Substitutions in a minibinder against a DUF2528 family protein

Target, a DUF2528 family protein from Gammaproteobacteria: MEVTFKLDQWDIQSELVFVVDETVFTEERAQVVNEFWCDSDGRFEDAGSHVMAALTLYAVECFRQVAFNNFKTAAWVMAKFDWSKEGQGVEGFFSFEEAGLKLKEIEPWHIEFEHVERVEP

Starting design, a 77-residue minibinder: GPDPSIPGSPGFVSYMAEQLAEANRERVLELTSDKAIDAMAEEFLEEIKSYLKPTSDYLAFKAIKSRIQRFIKENNQ

The predicted pose of the binder on its target:
Amino acid sequence: MEVTFKLDQWDIQSELVFVVDETVFTEERAQVVNEFWCDSDGRFEDAGSHVMAALTLYAVECFRQVAFNNFKTAAWVMAKFDWSKEGQGVEGFFSFEEAGLKLKEIEPWHIEFEHVERVEP
Amino acid sequence: GPDPSIPGSPGFVSYMAEQLAEANRERVLELTSDKAIDAMAEEFLEEIKSYLKPTSDYLAFKAIKSRIQRFIKENNQ
Repeated sequence: MEVTFKLDQWDIQSELVFVVDETVFTEERAQVVNEFWCDSDGRFEDAGSHVMAALTLYAVECFRQVAFNNFKTAAWVMAKFDWSKEGQGVEGFFSFEEAGLKLKEIEPWHIEFEHVERVEP
Repeated sequence: GPDPSIPGSPGFVSYMAEQLAEANRERVLELTSDKAIDAMAEEFLEEIKSYLKPTSDYLAFKAIKSRIQRFIKENNQ
């Protein structure tokens, strides 16, 4: 199953695509991820399932990882979740391999001069 | 941003692991094997569970172990 998420906030636009193995990324496994954080009931209600809630949490973290650097690739982002690599892993998330997820593509984004403005006193 | 010192917030487990590593600095900095680091991470996990039981001991353990390894690396340069 392919699932597309979009970041469309301020003047920043980015998009990513997950490939989801539903035999591995079950509602039960996704529930562990969604409930690791507080306020999981709200995310479940908004997303309609633990799978969709947890995928949204993965997407948020993936968009954080590509921030401020144009050279970050899908493979580079996935490696950030890999607990088998020293200094890697994101608290509360399985690695992509463990979860049955693949980041197919992600658009890098960064902040440009025109995205910043002075707040006058 | 969420305050990691608050139970249930993003980063709480890693925050606690760092506090416990500092509180046990001498013991932590003497660890030299993966097996010894695993044992310390299990000890920290049990302490953290007295504050908040994680939904996955596996995921909490991974975060704790990662923070212990980082602490050792940063302080044994």

The site combines aromatic and acidic target residues. The start of binder helix 1 and the loop before it hydrogen bond to target E91, while binder G8 pairs with the backbone of target C38. Binder helix 3 lies against target F36, W83, F94 and E98, and the loop leading into it meets target V32 and E35. All structures and effects described here come from a structural model and, though plausible, have not been verified by experiment.

The first mutant combines F12->W, S14->T and L59->Q, and the predicted change in binding is a large decrease. In the starting design, binder F12 and S14 hydrogen bond to target E91, and binder L59 rests on target F36, G92 and F94. The mutant cannot be placed reliably on the target. A polar glutamine probably suits that aromatic patch poorly, but its effect cannot be separated from the others.

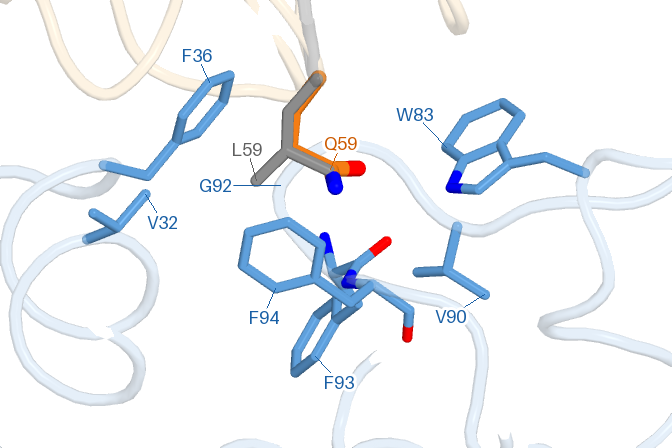
L59->Q laid onto the earlier pose near target F36, G92 and F94, with the old side chain gray, the new one orange and target residues blue. These views use one predicted model apiece and draw its polar contacts as dashes; the text counts only contacts that most of the models share.

P10->V, compared with the starting design, produces looser predicted binding. Binder P10 sits in a loop against target W37, and with valine the model finds no dependable pose. Proline restricts the backbone and often stacks on aromatic rings, so both loop shape and packing may suffer.

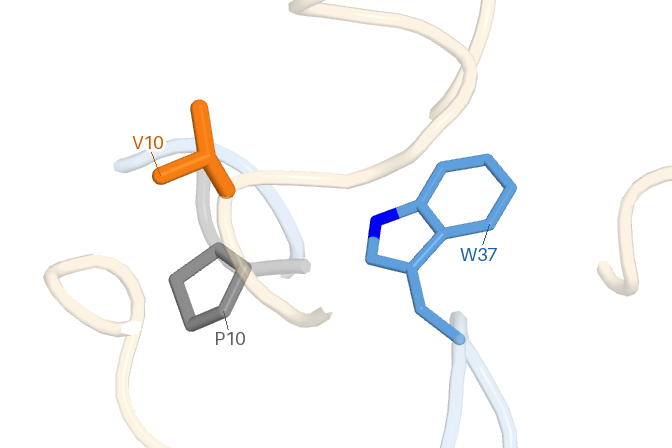
P10->V beside target W37.

For the mutant with S14->A, T55->S and S56->E, the interface is predicted to bind worse, and its geometry is uncertain. Alanine removes the hydroxyl that bonds to target E91, and serine trims a side chain lying on target E35 and F36. Glutamate adds charge where binder S56 grazes target V32 and F36. Any of these could contribute.

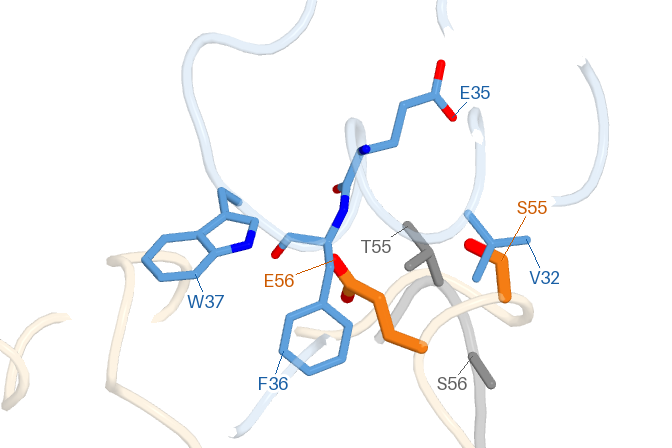
T55->S and S56->E laid onto the earlier pose, with target V32, E35, F36 and W37.

Once P2->L is made, the modelled interaction stays about the same. Neither proline nor leucine makes lasting contact with the target from this loop at the binder's N-terminus, which probably explains the indifference. The starting design remains the best design so far.

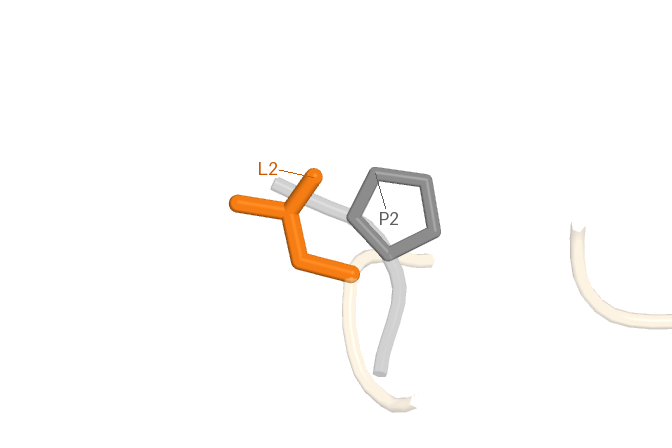
P2->L, with no target residue near enough to draw.

With T55->L, the binder is expected to bind the target more readily. In the loop before helix 3, threonine hydrogen bonds to the backbone of target V32 and lies on E35 and F36, whereas leucine settles against target Q31 and V32. Neighbouring binder residues gain contacts too: K53 with target E35, S56 with target F36, and L59 with target V32. The larger nonpolar side chain seems to seat this whole stretch better, outweighing the lost hydrogen bond. This mutant becomes the best design so far, and L55 is carried forward.

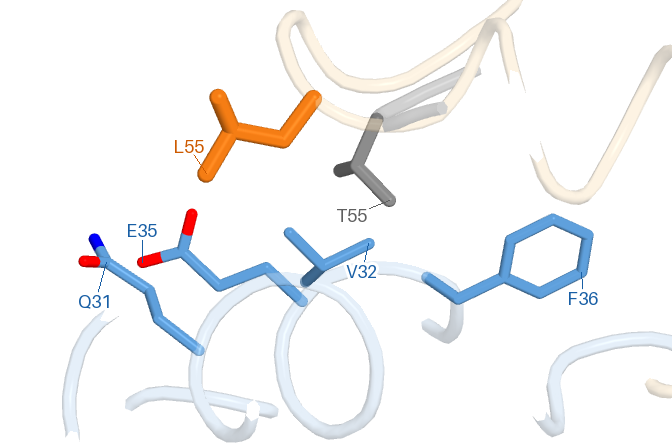
T55->L with target Q31, V32, E35 and F36.

A mutant carrying Y58->K, K62->A and S66->Q is predicted to underperform the best design so far by a wide margin. All three positions are in helix 3. Binder Y58 lies against target F94 and hydrogen bonds to target E98, while binder K62 and S66 lean on target W83. No reliable pose remains, perhaps because packing on both aromatic residues is disturbed at once.

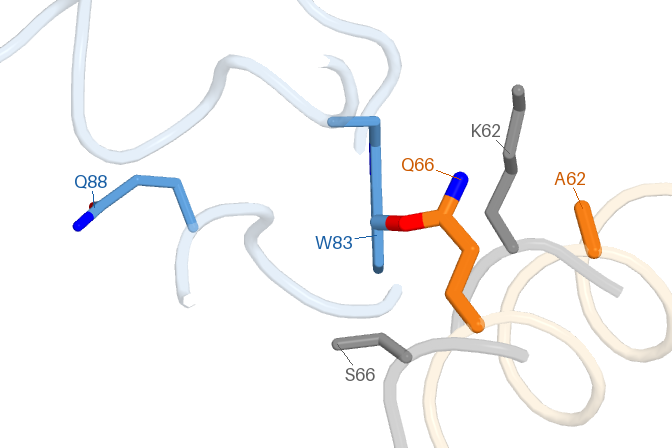
S66->Q and K62->A with target W83 and Q88.

For V13->R, the computed change in binding is a steep decrease. Binder V13, near the start of helix 1, rests against target E91 and hydrogen bonds to it through the backbone. Arginine might look like a good partner for glutamate, yet the model cannot settle on a complex. The long side chain may crowd the close backbone approach to E91.

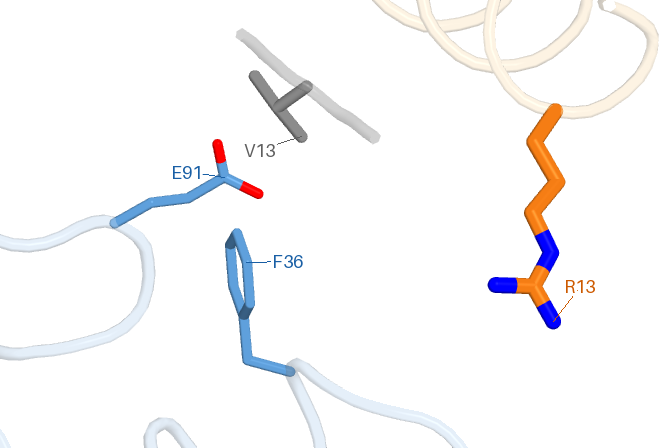
V13->R laid onto the earlier pose, with target F36 and E91.

A60->D gives much looser predicted binding than the best design so far. Binder A60, in helix 3, only brushes target F36, and the mutant has no trustworthy placement. A likely cause is the cost of shielding a carboxylate from water beside a phenyl ring. Aspartate also favors a helix less than alanine does.

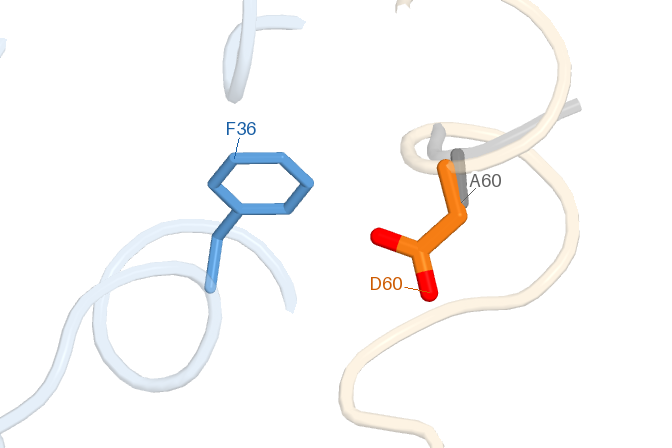
A60->D beside target F36.

For the Y58->N mutant, the modelled interface binds far worse. Tyrosine packs against target F94 and E98 and hydrogen bonds to E98, but the shorter asparagine hardly reaches either. Binder K53 also loses its contact with target E35, and a new salt bridge from binder K62 to target E98 does not make up the difference. Position 58 appears to need tyrosine's ring and far-reaching hydroxyl.

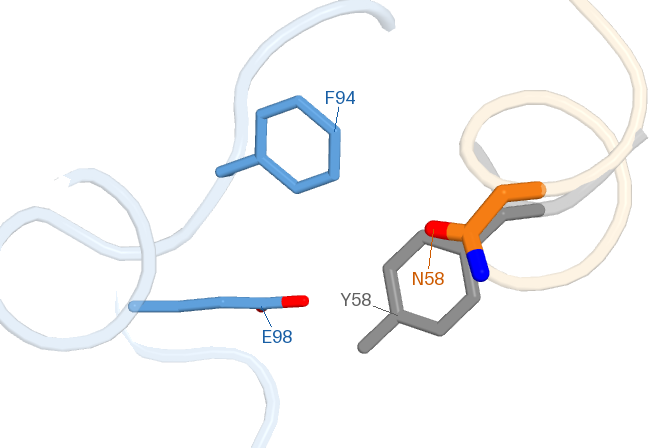
Y58->N with target F94 and E98.

Once A60->Y is made, the predicted interaction is weakened. Tyrosine does press against target F36, which alanine only skims, and binder K53 gains hydrogen bonds to the backbone of target E35 and W37. However, binder L55 loses its packing on target Q31, as does binder S56 on target F36. The ring may win its own contact by displacing more useful ones.

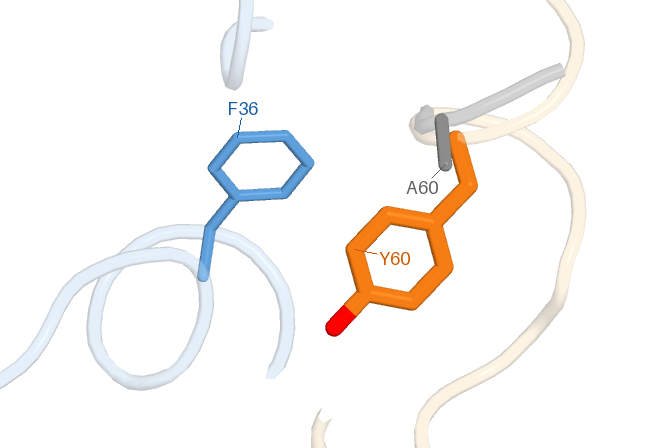
A60->Y beside target F36.

With G8->R, Y58->L and A63->L together, the binder is expected to bind much less readily, and no pose is convincing. Arginine replaces the flexible loop glycine that pairs with the backbone of target C38. Leucine at 58 cannot hydrogen bond to target E98, and leucine at 63 adds bulk where alanine already meets target E91. The share of each in the loss is unknown.

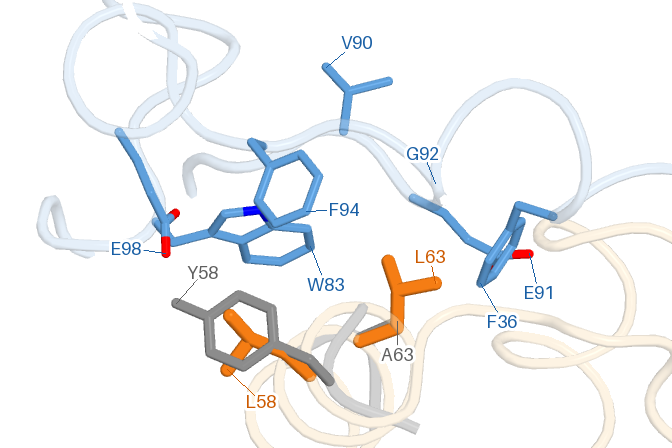
Y58->L and A63->L laid onto the earlier pose, near target E91, F94 and E98.

The K62->F mutant falls far short of the best design so far in predicted binding. Binder K62 lies against target W83, and although phenylalanine could in principle stack on tryptophan, the model yields no secure arrangement. The contacts do not explain this, though a rigid ring may not fit where a flexible chain does.

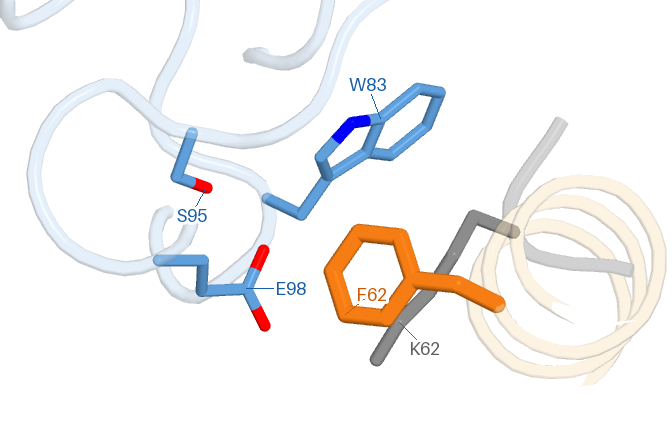
K62->F with target W83, S95 and E98.

The predicted effect of P10->I on binding is a large decrease. In the best design so far, binder P10 touches target W37 and E91 only lightly. Isoleucine holds no steady contact, the binder shifts, and its V13 no longer packs against target E91. Together with the valine result, this suggests that proline matters mainly for shaping the loop ahead of helix 1.

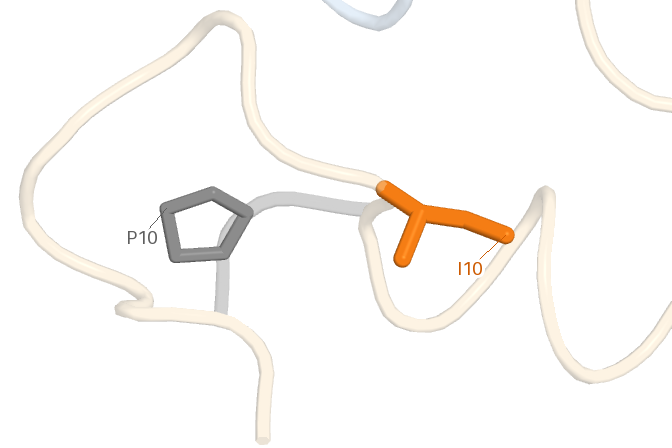
P10->I with the old binder laid onto the new pose and no target residue near enough to draw.

Combining S9->P, K62->S and A63->G produces far looser computed binding than the best design so far. Beforehand, binder S9 grazes target W37, while binder K62 and A63 sit against target W83 and E91 respectively. Afterwards the binder's position is unresolved. The smaller side chains probably give up packing, glycine may loosen helix 3, and proline may bend the loop.

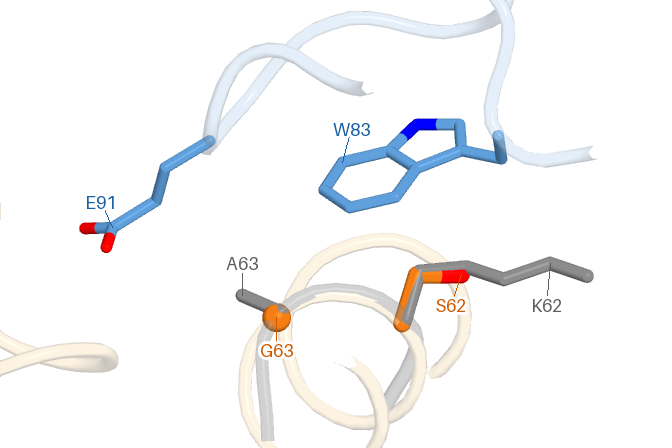
A63->G and K62->S laid onto the earlier pose, with target W83 and E91.

For the mutant with S56->D, Y58->Q and L59->A, the interface is predicted to bind far worse, with no clear pose. Aspartate puts a charge where binder S56 meets target F36, and glutamine removes the ring lying on target F94. Alanine is unlikely to fill the space that binder L59 occupies among target V32, F36, G92, F93 and F94. Each plausibly erodes the nonpolar centre of the interface.

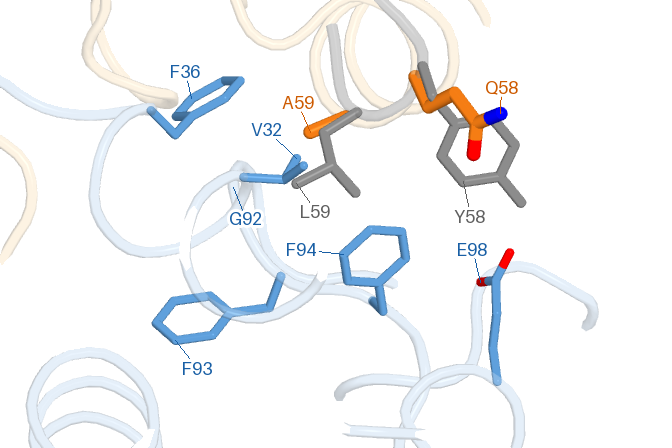
L59->A and Y58->Q laid onto the earlier pose, near target V32, F36, F93, F94 and E98.

Once V13->N, K53->Y and Y58->K are made, the modelled interaction is severely undermined. The original binder residues contact the target at E91 (V13), E35 (K53), and F94 and E98 (Y58), and their replacements cannot be located with confidence. Losing Y58 could be enough, judging by Y58->N, so this says little about tyrosine at loop position 53.

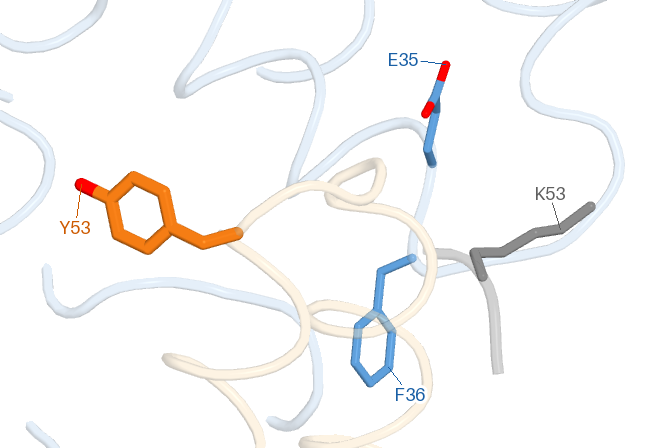
K53->Y laid onto the earlier pose, with target E35 and F36.

With S9->E, S14->T and K62->L, the binder is expected to bind the target more readily. Glutamate at 9 brushes target C38 and E91 as well as W37. Threonine at 14 keeps serine's backbone and side-chain hydrogen bonds to target E91, and leucine takes over lysine's place on target W83. The contacts change too little to explain the gain. Leucine may offer tryptophan a better nonpolar surface without phenylalanine's bulk, but no single substitution can be credited. All three are carried forward in the new best design so far.

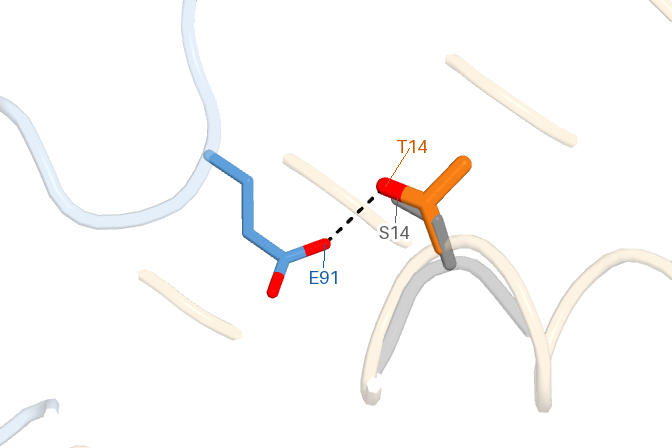
S14->T beside target E91.

A mutant with I6->D, T14->S and L55->T is predicted to underperform the best design so far. Binder position 6 has no steady target contact either way, and serine at 14 retains the bonds to target E91. Threonine at 55 gives up leucine's packing on target Q31 and V32, leaving only a faint touch on V32. Binder S66 gains hydrogen bonds to the backbone of target G87 and Q88, but binder K73 loses a salt bridge to target E86. The result agrees with the earlier benefit of L55, though it does not isolate it.

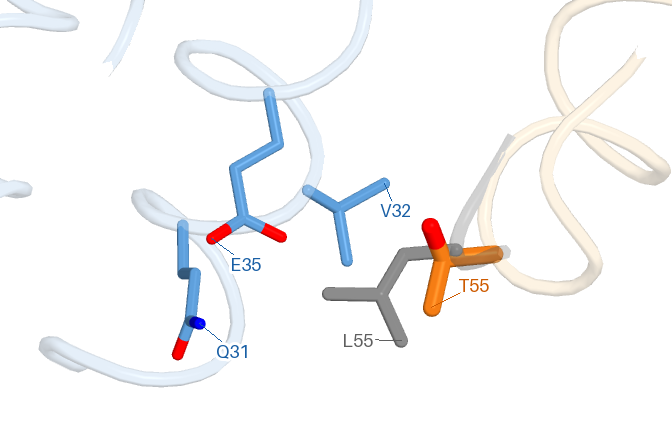
L55->T with target Q31, V32 and E35.

The best design overall carries S9->E, S14->T, T55->L and K62->L. It is predicted to bind far better than the starting design, and its interface is modelled with confidence.

Final design: GPDPSIPGEPGFVTYMAEQLAEANRERVLELTSDKAIDAMAEEFLEEIKSYLKPLSDYLAFLAIKSRIQRFIKENNQ

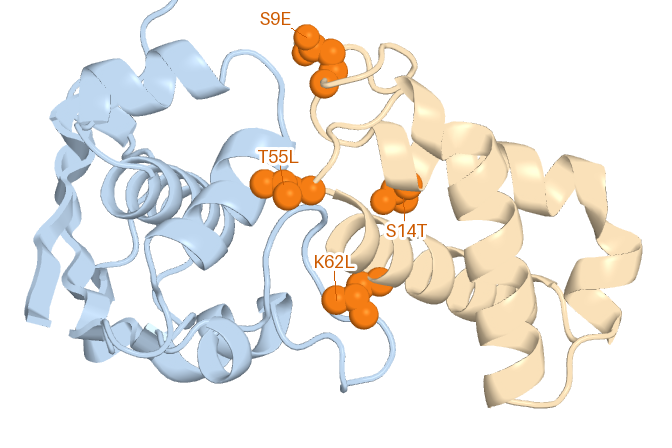
The whole final complex, with the target pale blue, the binder pale orange and side chains that differ from the start as orange spheres.

The predictions favor a binder that holds target E91 at the start of a helix and covers the neighbouring aromatic surface with fitted, mostly nonpolar side chains. The backbone of binder residues 11 to 14 hydrogen bonds to E91, helped by a serine or threonine hydroxyl at 14. Proline at 10 and a compact valine at 13 appear to support this arrangement, and binder G8 pairs with target C38.

In and around helix 3, the predictions favor leucine at 55 against target Q31 and V32, the only gain traced to a single substitution, and tyrosine at 58 against target F94 and E98. Leucine at 59 fills the patch around target F36, F93 and F94, and alanine at 63 fits against target E91, although both are changed only in combinations. Position 62 accepts lysine or leucine on target W83. At the edge, binder K73 pairs with target E86.

The changes to avoid, on these predictions, are valine or isoleucine at 10, arginine at 13, a short polar residue at 58, aspartate or tyrosine at 60, and phenylalanine at 62. A new hydrogen bond or salt bridge does not rescue any of these mutants once established packing is lost.